# Side-chain recognition between a minibinder and avidin

The starting design was an 85-residue minibinder directed at avidin, the biotin-binding protein of bird egg white.

Target sequence: MSPARSAPGCPPAADMVHATSSLLLLLSLALLAPGHSAKKCLLTGKWINDLGSNMTIGAVNNRGEFSGTYHTAVTATSNDIKESPLYGTQNNINKKTQPTFGFTVNWKFSESTTVFTGQCFIDRNGKEVLKTMWLLRSIVDDINDDWKATRVGINVFTRLRSVKE

Starting binder sequence: EDSNYKLVFFKKSDDDRKYNFQFSREKGNRYETYVFFADTDKKEIEIFLADEDGKKLFSVPLEGKTEEEIFERAFELFKKIIESQ

Folding the sequences together gives this model.
């Protein structure tokens, strides 16, 4: 029998809610009380993208501004760490738990600039995920080469975790 | 096979003779974007992986002349690339 068919979506939860005592309902509400904050997706910290590059984002100030460093994984040698500064902002309108943001990487190893735009998500498992698109602008010598100067991509960042932390 | 792909960028030169097509696909938990620079003067399409390194993968002859023909050629090449993996 194929597991492709999902179990019916009809939850016994309605019966569970009615069958539960007032005490269990009160405990559930206590877990959702104002003192129990919803999880927020925070930009500060260390991130790794789907290509193995990583970045560190510093504190986000009251105006939503932040800086950090971007470390590319794409080098010819394993001993080289290519580090470039990044600077950007997070949108703080209505203090959403999953804010949008953008940042520029000022590459130190090429005459290019990359901008990222994305959103800081909390997934079903409570894990923070940055879903982004980026534009890489390469230098061209002639205005008539502008057509080839931009590359677009998608990067997904997850937390760069250490077992020691 | 893998239907999780899309055109993510298009730009052409002012004289309509050169084209920049970029297609992305999802492979597992990774996203890969392939860049196709089509030049009707040089009669070639250059193919790059859009990563931080920007290295050229290869080039092929370009035989189409209209934007539509060139787009179809680039898309065929893209499908061949992802199918070969």
């Amino acid at each position: 029998m194929s597991p492709a068919r999902s179990a019916p979506g009809c939850p016994p939860a309605a019966d569970m809610v009615h069958a539960t005592s007032s005490l269990l309902l009160l405990l559930s509400l206590a877990l959702l009380a104002p003192g129990h904050s919803a999880k927020k997706c925070l930009l500060t910290g260390k991130w790794i993208n789907d290509l193995g590059s990583n970045m560190t984002i510093g504190a986000v100030n009251n105006r939503g501004e932040f800086s950090g460093t971007y470390h590319t994984a794409v080098t010819a040698t394993s001993n080289d760490i290519k580090e470039s500064p990044l600077y950007g902002t997070q949108n703080n309108i209505n203090k959403k738990t999953q804010p949008t943001f953008g940042f520029t990487v000022n590459w130190k190893f090429s005459e290019s600039t990359t901008v990222f735009t994305g959103q800081c998500f909390i997934d079903r498992n409570g894990k923070e995920v940055l879903k982004t698109m980026w534009l890489l602008r390469s230098i061209v010598d002639d205005i008539n080469d502008d057509w080839k100067a931009t590359r677009v991509g998608i990067n997904v960042f997850t937390r760069l975790r250490s077992v020691k932390e | 096979e893998d239907s999780n792909y899309k055109l993510v960028f298009f730009k052409k030169s002012d004289d309509d003779r050169k084209y920049n097509f970029q297609f992305s696909r999802e492979k597992g938990n990774r996203y890969e974007t392939y860049v196709f620079f089509a030049d009707t003067d040089k009669k070639e399409i250059e193919i790059f992986l859009a990563d931080e390194d920007g290295k050229k993968l290869f080039s092929v002859p370009l035989e189409g002349k209209t934007e539509e023909e060139i787009f179809e050629r680039a898309f065929e090449l893209f499908k061949k690339i992802i199918e070969s993996q």

All structures and binding outcomes described here came from computational prediction, and none was measured.

The binder set four strands against avidin, mainly along the target's stretch from Asp146 to Val156. Binder residues Lys11, Ser13, Lys18, Asn20 and Phe37 gathered around avidin's Trp147, while Asn20 and Gln22 hydrogen-bonded to the target backbone. Further along, the binder's Val8, Phe9 and Tyr31 rested on avidin's strand, and Gln22, Val35 and Phe48 met its Arg151.

## Step 1: Positions 22 and 48

Changing glutamine 22 to arginine and phenylalanine 48 to tyrosine gave a far lower predicted affinity than that of the starting design. Gln22, on the second strand, had hydrogen-bonded to the backbone of avidin's Thr150 and Val152. Both it and Phe48, on the fourth, had lain against the target's Arg151. The variant could not be placed reliably. Repulsion between arginines was a plausible cause, although the two replacements were not separated. The starting design remained the current lead.

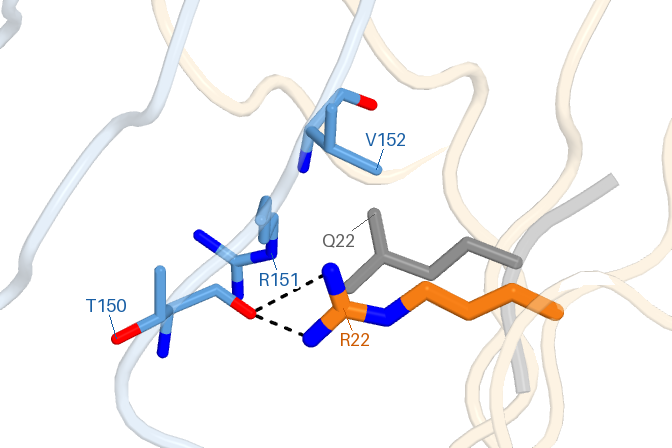
Glutamine 22 to arginine beside avidin's Thr150, Arg151 and Val152, with the old side chain gray, the new one orange and target residues blue. Each close-up shows one of several predicted models, with close polar atoms joined by dashes; the description keeps to bonds found in a majority of the models.

## Step 2: Positions 19 and 38

The binder was altered from tyrosine 19 to phenylalanine and alanine 38 to leucine, and its predicted grip loosened. The original residues, on the second and third strands, had only grazed avidin's Trp147. No dependable binding arrangement emerged for the variant, a result those marginal contacts did not explain. Neither replacement was kept.

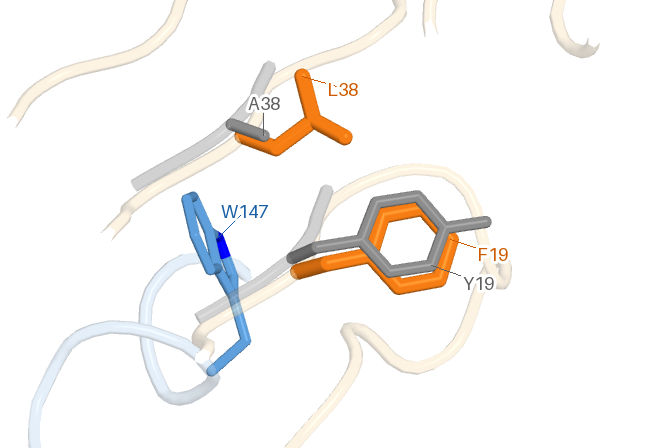
Tyrosine 19 to phenylalanine and alanine 38 to leucine, with avidin's Trp147.

## Step 3: Position 22

Glutamine 22 to tryptophan was computed to be a strongly affinity-reducing change, and was discarded. The binder's position on avidin became uncertain. An indole is much larger than glutamine's amide and lacks its hydrogen-bond acceptor, so this site against the target backbone probably had little tolerance for bulk.

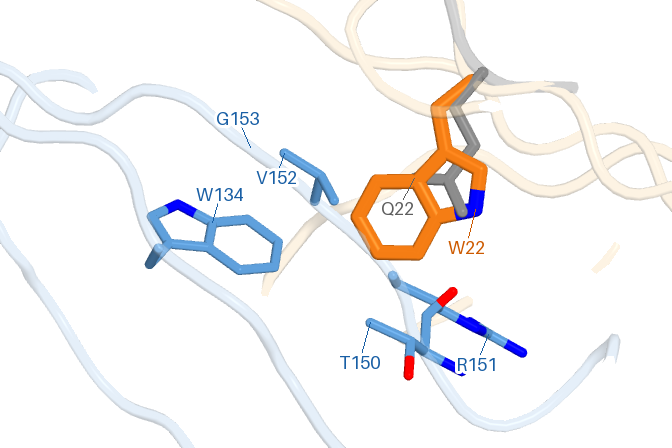
Glutamine 22 to tryptophan, laid onto the earlier pose, with avidin's Trp134 and Thr150 through Gly153.

## Step 4: Position 48

Against avidin, the phenylalanine 48 to glutamate variant was predicted to perform far better than the current lead, and took its place. Where the aromatic ring had simply rested against the target's Arg151, the carboxylate formed a salt bridge with it. Pairing opposite charges apparently outweighed the loss of both the ring and the contact between binder Val35 and the same arginine.

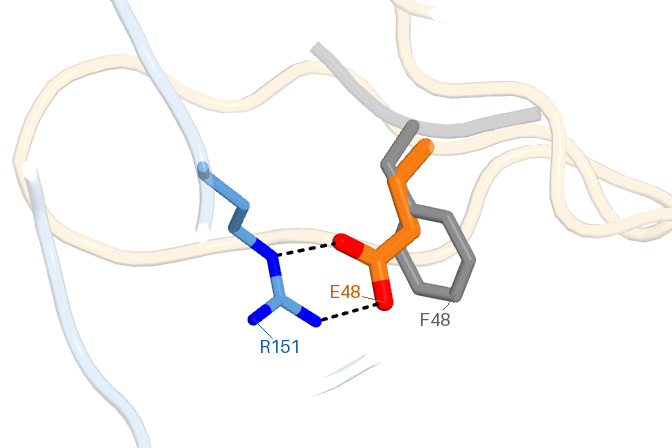
Phenylalanine 48 to glutamate, with avidin's Arg151.

## Step 5: Positions 9 and 38

With phenylalanine 9 to valine and alanine 38 to lysine installed, the design was modelled as an inferior binder and set aside. On the first strand, Phe9 had spanned avidin's Thr150 and Val152, whereas valine reached only Val152. Lys38, like alanine, hardly met the target's Trp147.

New contacts appeared at binder positions 7, 30 and 52, but Val8 left avidin's Val152 and Lys11 lost its salt bridge to avidin's Asp146. Thinner packing around Val152 may have been responsible, although an effect of the new lysine could not be excluded.

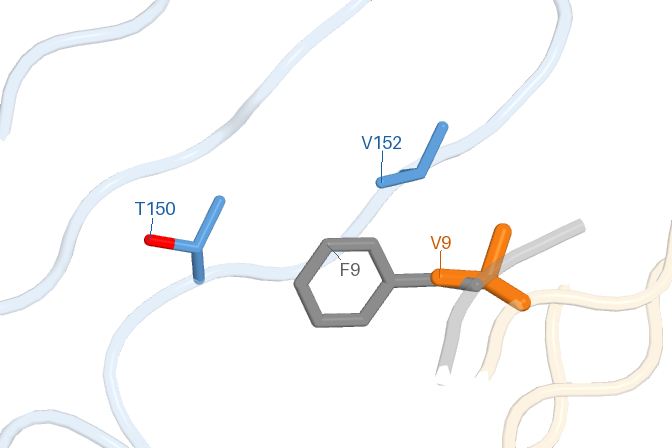
Phenylalanine 9 to valine, with avidin's Thr150 and Val152.

## Step 6: Position 31

According to the prediction, the tyrosine 31 to glutamine variant bound far worse than the current lead. This third-strand position kept its backbone hydrogen bond to avidin's Asp50 but no longer covered Ile154 and Val156. The binder's Ala50 and Glu52 also lost contacts with the target's Arg151 and Ser53, respectively. A flexible polar amide was presumably a poor substitute for a broad ring over two hydrophobic side chains. Tyrosine stayed.

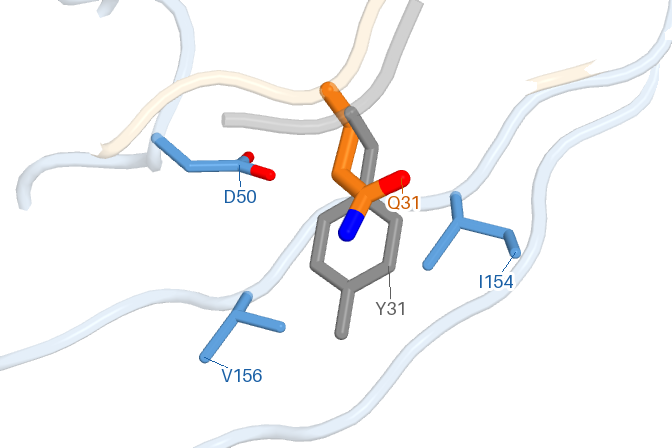
Tyrosine 31 to glutamine, with avidin's Asp50, Ile154 and Val156.

## Step 7: Position 8

The valine 8 to leucine variant had a higher predicted affinity than the current lead, and was carried forward. From the first strand, valine had touched only avidin's Val152, while leucine extended to Gly153 and Ile154 as well. Its extra reach probably buried more of this nonpolar surface.

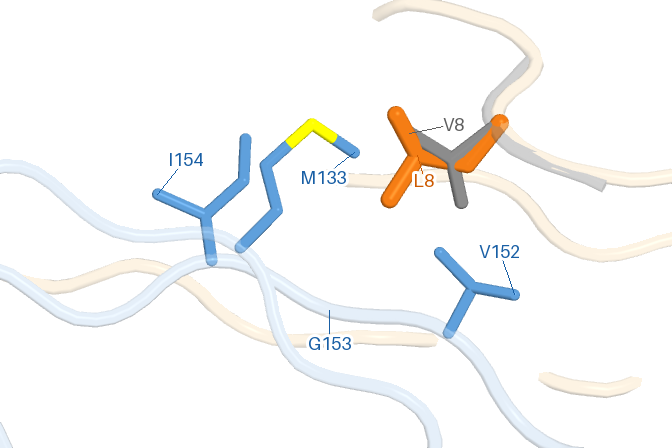
Valine 8 to leucine, with avidin's Met133, Val152, Gly153 and Ile154.

## Step 8: Positions 22 and 53

Altering glutamine 22 to asparagine and aspartate 53 to methionine tightened the modelled grip, and both replacements entered the current lead. Asp53, in a binder loop, had only brushed avidin's Thr72 and Leu136. Methionine settled against the target's Thr75, Trp107 and Phe109, a largely aromatic patch suited to a flexible nonpolar chain.

The shorter Asn22 kept the hydrogen bond to avidin's Val152 backbone but gave up Thr150 and Arg151. Binder Val35 regained its contact with that arginine, and Lys11 lost its salt bridge. The methionine packing offered a likely explanation for the gain, but neither replacement was tested alone.

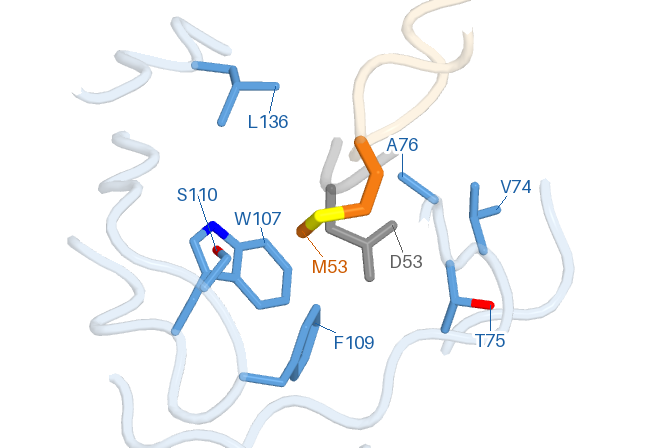
Aspartate 53 to methionine, among avidin residues including Thr75, Trp107, Phe109 and Leu136.

## Step 9: Positions 18 and 48

Together, lysine 18 to methionine and glutamate 48 to arginine sharply reduced the computed affinity, and were dropped. Lys18, on the second strand, had lain against avidin's Trp147, and Glu48 had paired with its Arg151. The variant yielded no trustworthy complex. Putting a positive charge opposite that arginine was the likelier fault, in keeping with step 4, though the methionine may have contributed.

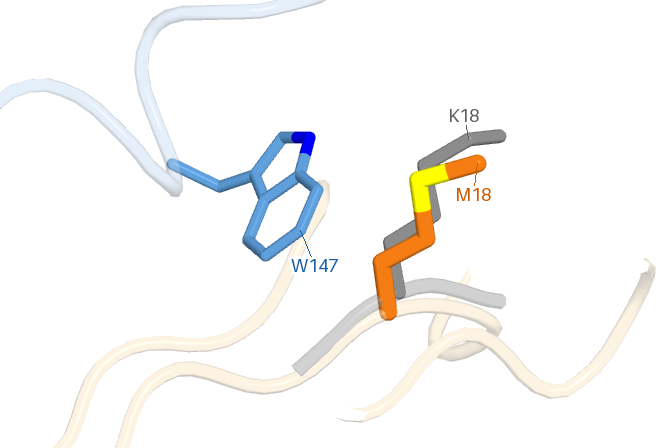
Lysine 18 to methionine, with avidin's Trp147.

## Step 10: Position 11

The lysine 11 to glutamine variant was predicted to perform about on par with the current lead, which was retained. Glutamine preserved this first-strand position's contact with avidin's Trp147 and added a hydrogen bond to Asp146. Elsewhere, binder Leu8 reached the target's Met133, while Met53 parted from its Phe109. These small exchanges seemed to bring no net benefit.

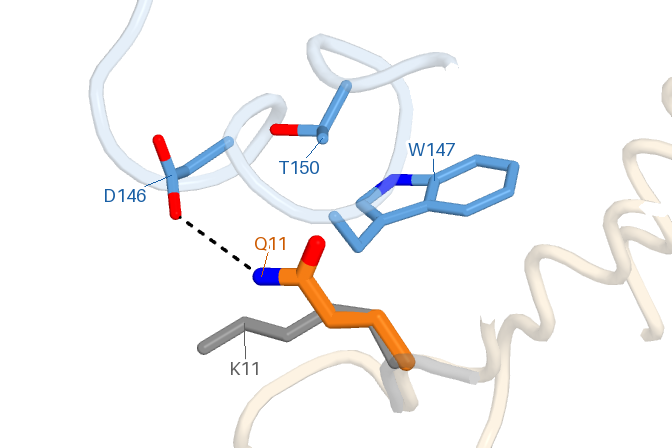
Lysine 11 to glutamine, with avidin's Asp146, Trp147 and Thr150.

## Step 11: Positions 29 and 47

With asparagine 29 to leucine and isoleucine 47 to valine in place, the design was expected to be a roughly equivalent binder. Loop residue 29 merely skirted avidin's Asp50 in either form, and residue 47, on the fourth strand, made no lasting target contact. Both apparently lay too far out to matter, and neither replacement was adopted.

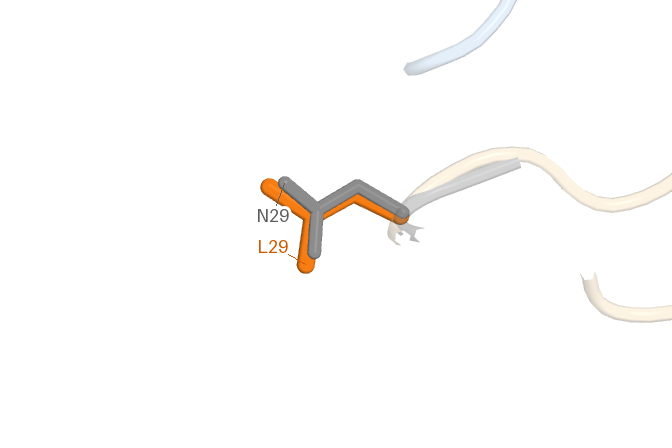
Asparagine 29 to leucine, with no avidin residue close enough to be drawn.

## Step 12: Position 32

By prediction, the glutamate 32 to serine variant bound worse than the current lead, so glutamate stayed. Neither side chain engaged avidin steadily from this third-strand site, and binder residues Glu52 and Met53 even gained contacts with the target's Thr114 and Thr72, respectively. The contacts therefore left the decline unexplained.

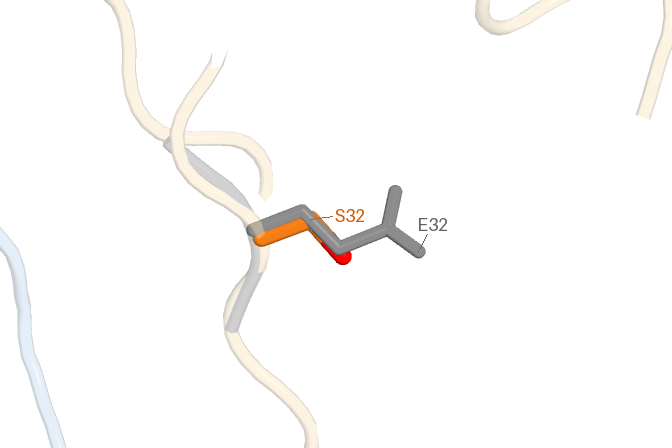
Glutamate 32 to serine, with no target residue near enough to appear.

## Step 13: Position 54

The computed affinity of the glycine 54 to isoleucine variant was about the same as that of the current lead. Isoleucine leaned on avidin's Leu136 and Arg151, which the loop glycine had scarcely reached. The added packing may have been offset by restricting a loop suited to glycine's flexibility. The replacement was not retained.

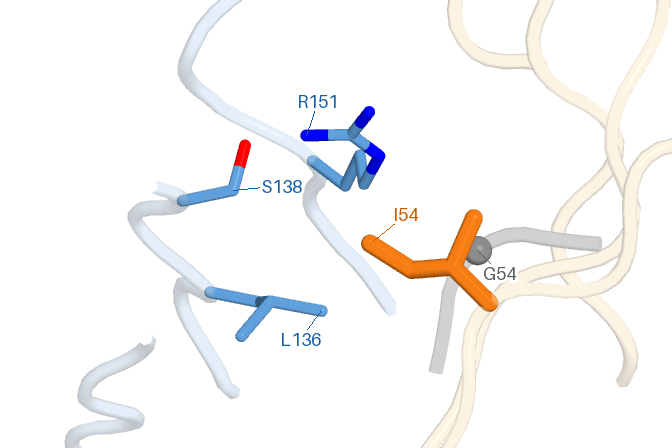
Glycine 54 to isoleucine, with avidin's Leu136, Ser138 and Arg151.

## Step 14: Position 3

The binder was altered from serine 3 to proline, leaving its predicted grip much as it was. This loop position near the amino terminus had no persistent contact with avidin before or after, consistent with the neutral result. The current lead stood.

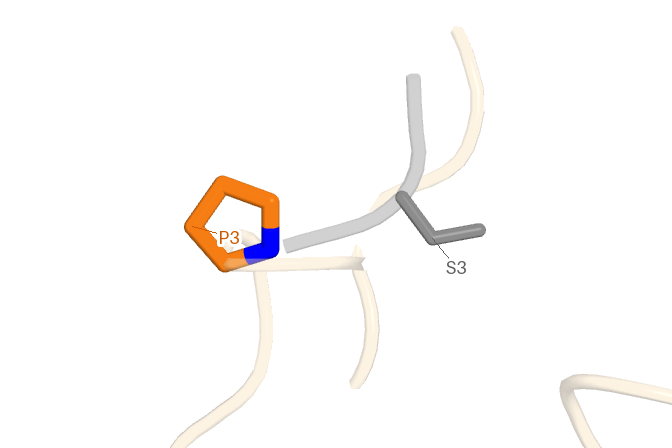
Serine 3 to proline, with the old binder laid onto the new pose and no avidin residue close enough to show.

## Step 15: Position 19

Tyrosine 19 to leucine was modelled as an affinity-reducing change and was not kept. Both residues made only glancing contact with avidin's Trp147, while binder Leu8 and Asn22 gained contacts with the target's Met133 and Arg151, respectively. The interface thus offered no clear cause. Tyrosine may have supported the binder's own fold, which would also fit step 2.

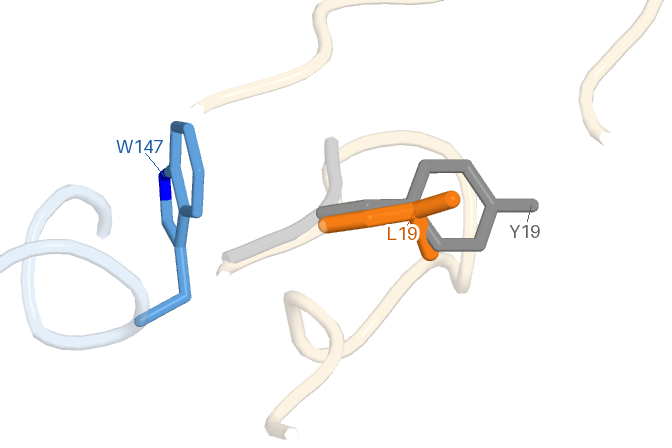
Tyrosine 19 to leucine, with avidin's Trp147.

## The final design and what avidin favored

The best design was the one reached in step 8, with a confidently modelled interface and far better predicted binding than the start. It carried valine 8 to leucine, glutamine 22 to asparagine, phenylalanine 48 to glutamate and aspartate 53 to methionine.

Final binder sequence: EDSNYKLLFFKKSDDDRKYNFNFSREKGNRYETYVFFADTDKKEIEIELADEMGKKLFSVPLEGKTEEEIFERAFELFKKIIESQ

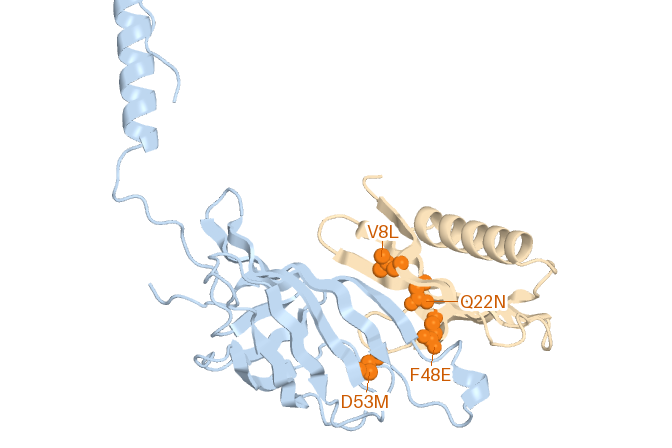
The final complex, with avidin pale blue, the binder pale orange and side chains that differ from the start as orange spheres.

The predictions most clearly favored an acidic side chain at binder position 48, opposite avidin's Arg151. They also favored broad nonpolar cover over the target strand from Val152 to Val156, supplied by leucine at 8, tyrosine at 31 and probably phenylalanine at 9. A compact amide at 22, bonding to the target backbone, and methionine at 53, against avidin's Trp107 and Phe109, were favored as a pair. The binder's cluster around avidin's Trp147 persisted in every lead, although its members were mostly untested.

The same predictions argued against bulky residues at 22, positive charge at 48 and loss of the ring at 31. They also favored keeping the binder's Tyr19 and Glu32, even though neither had much direct contact with avidin.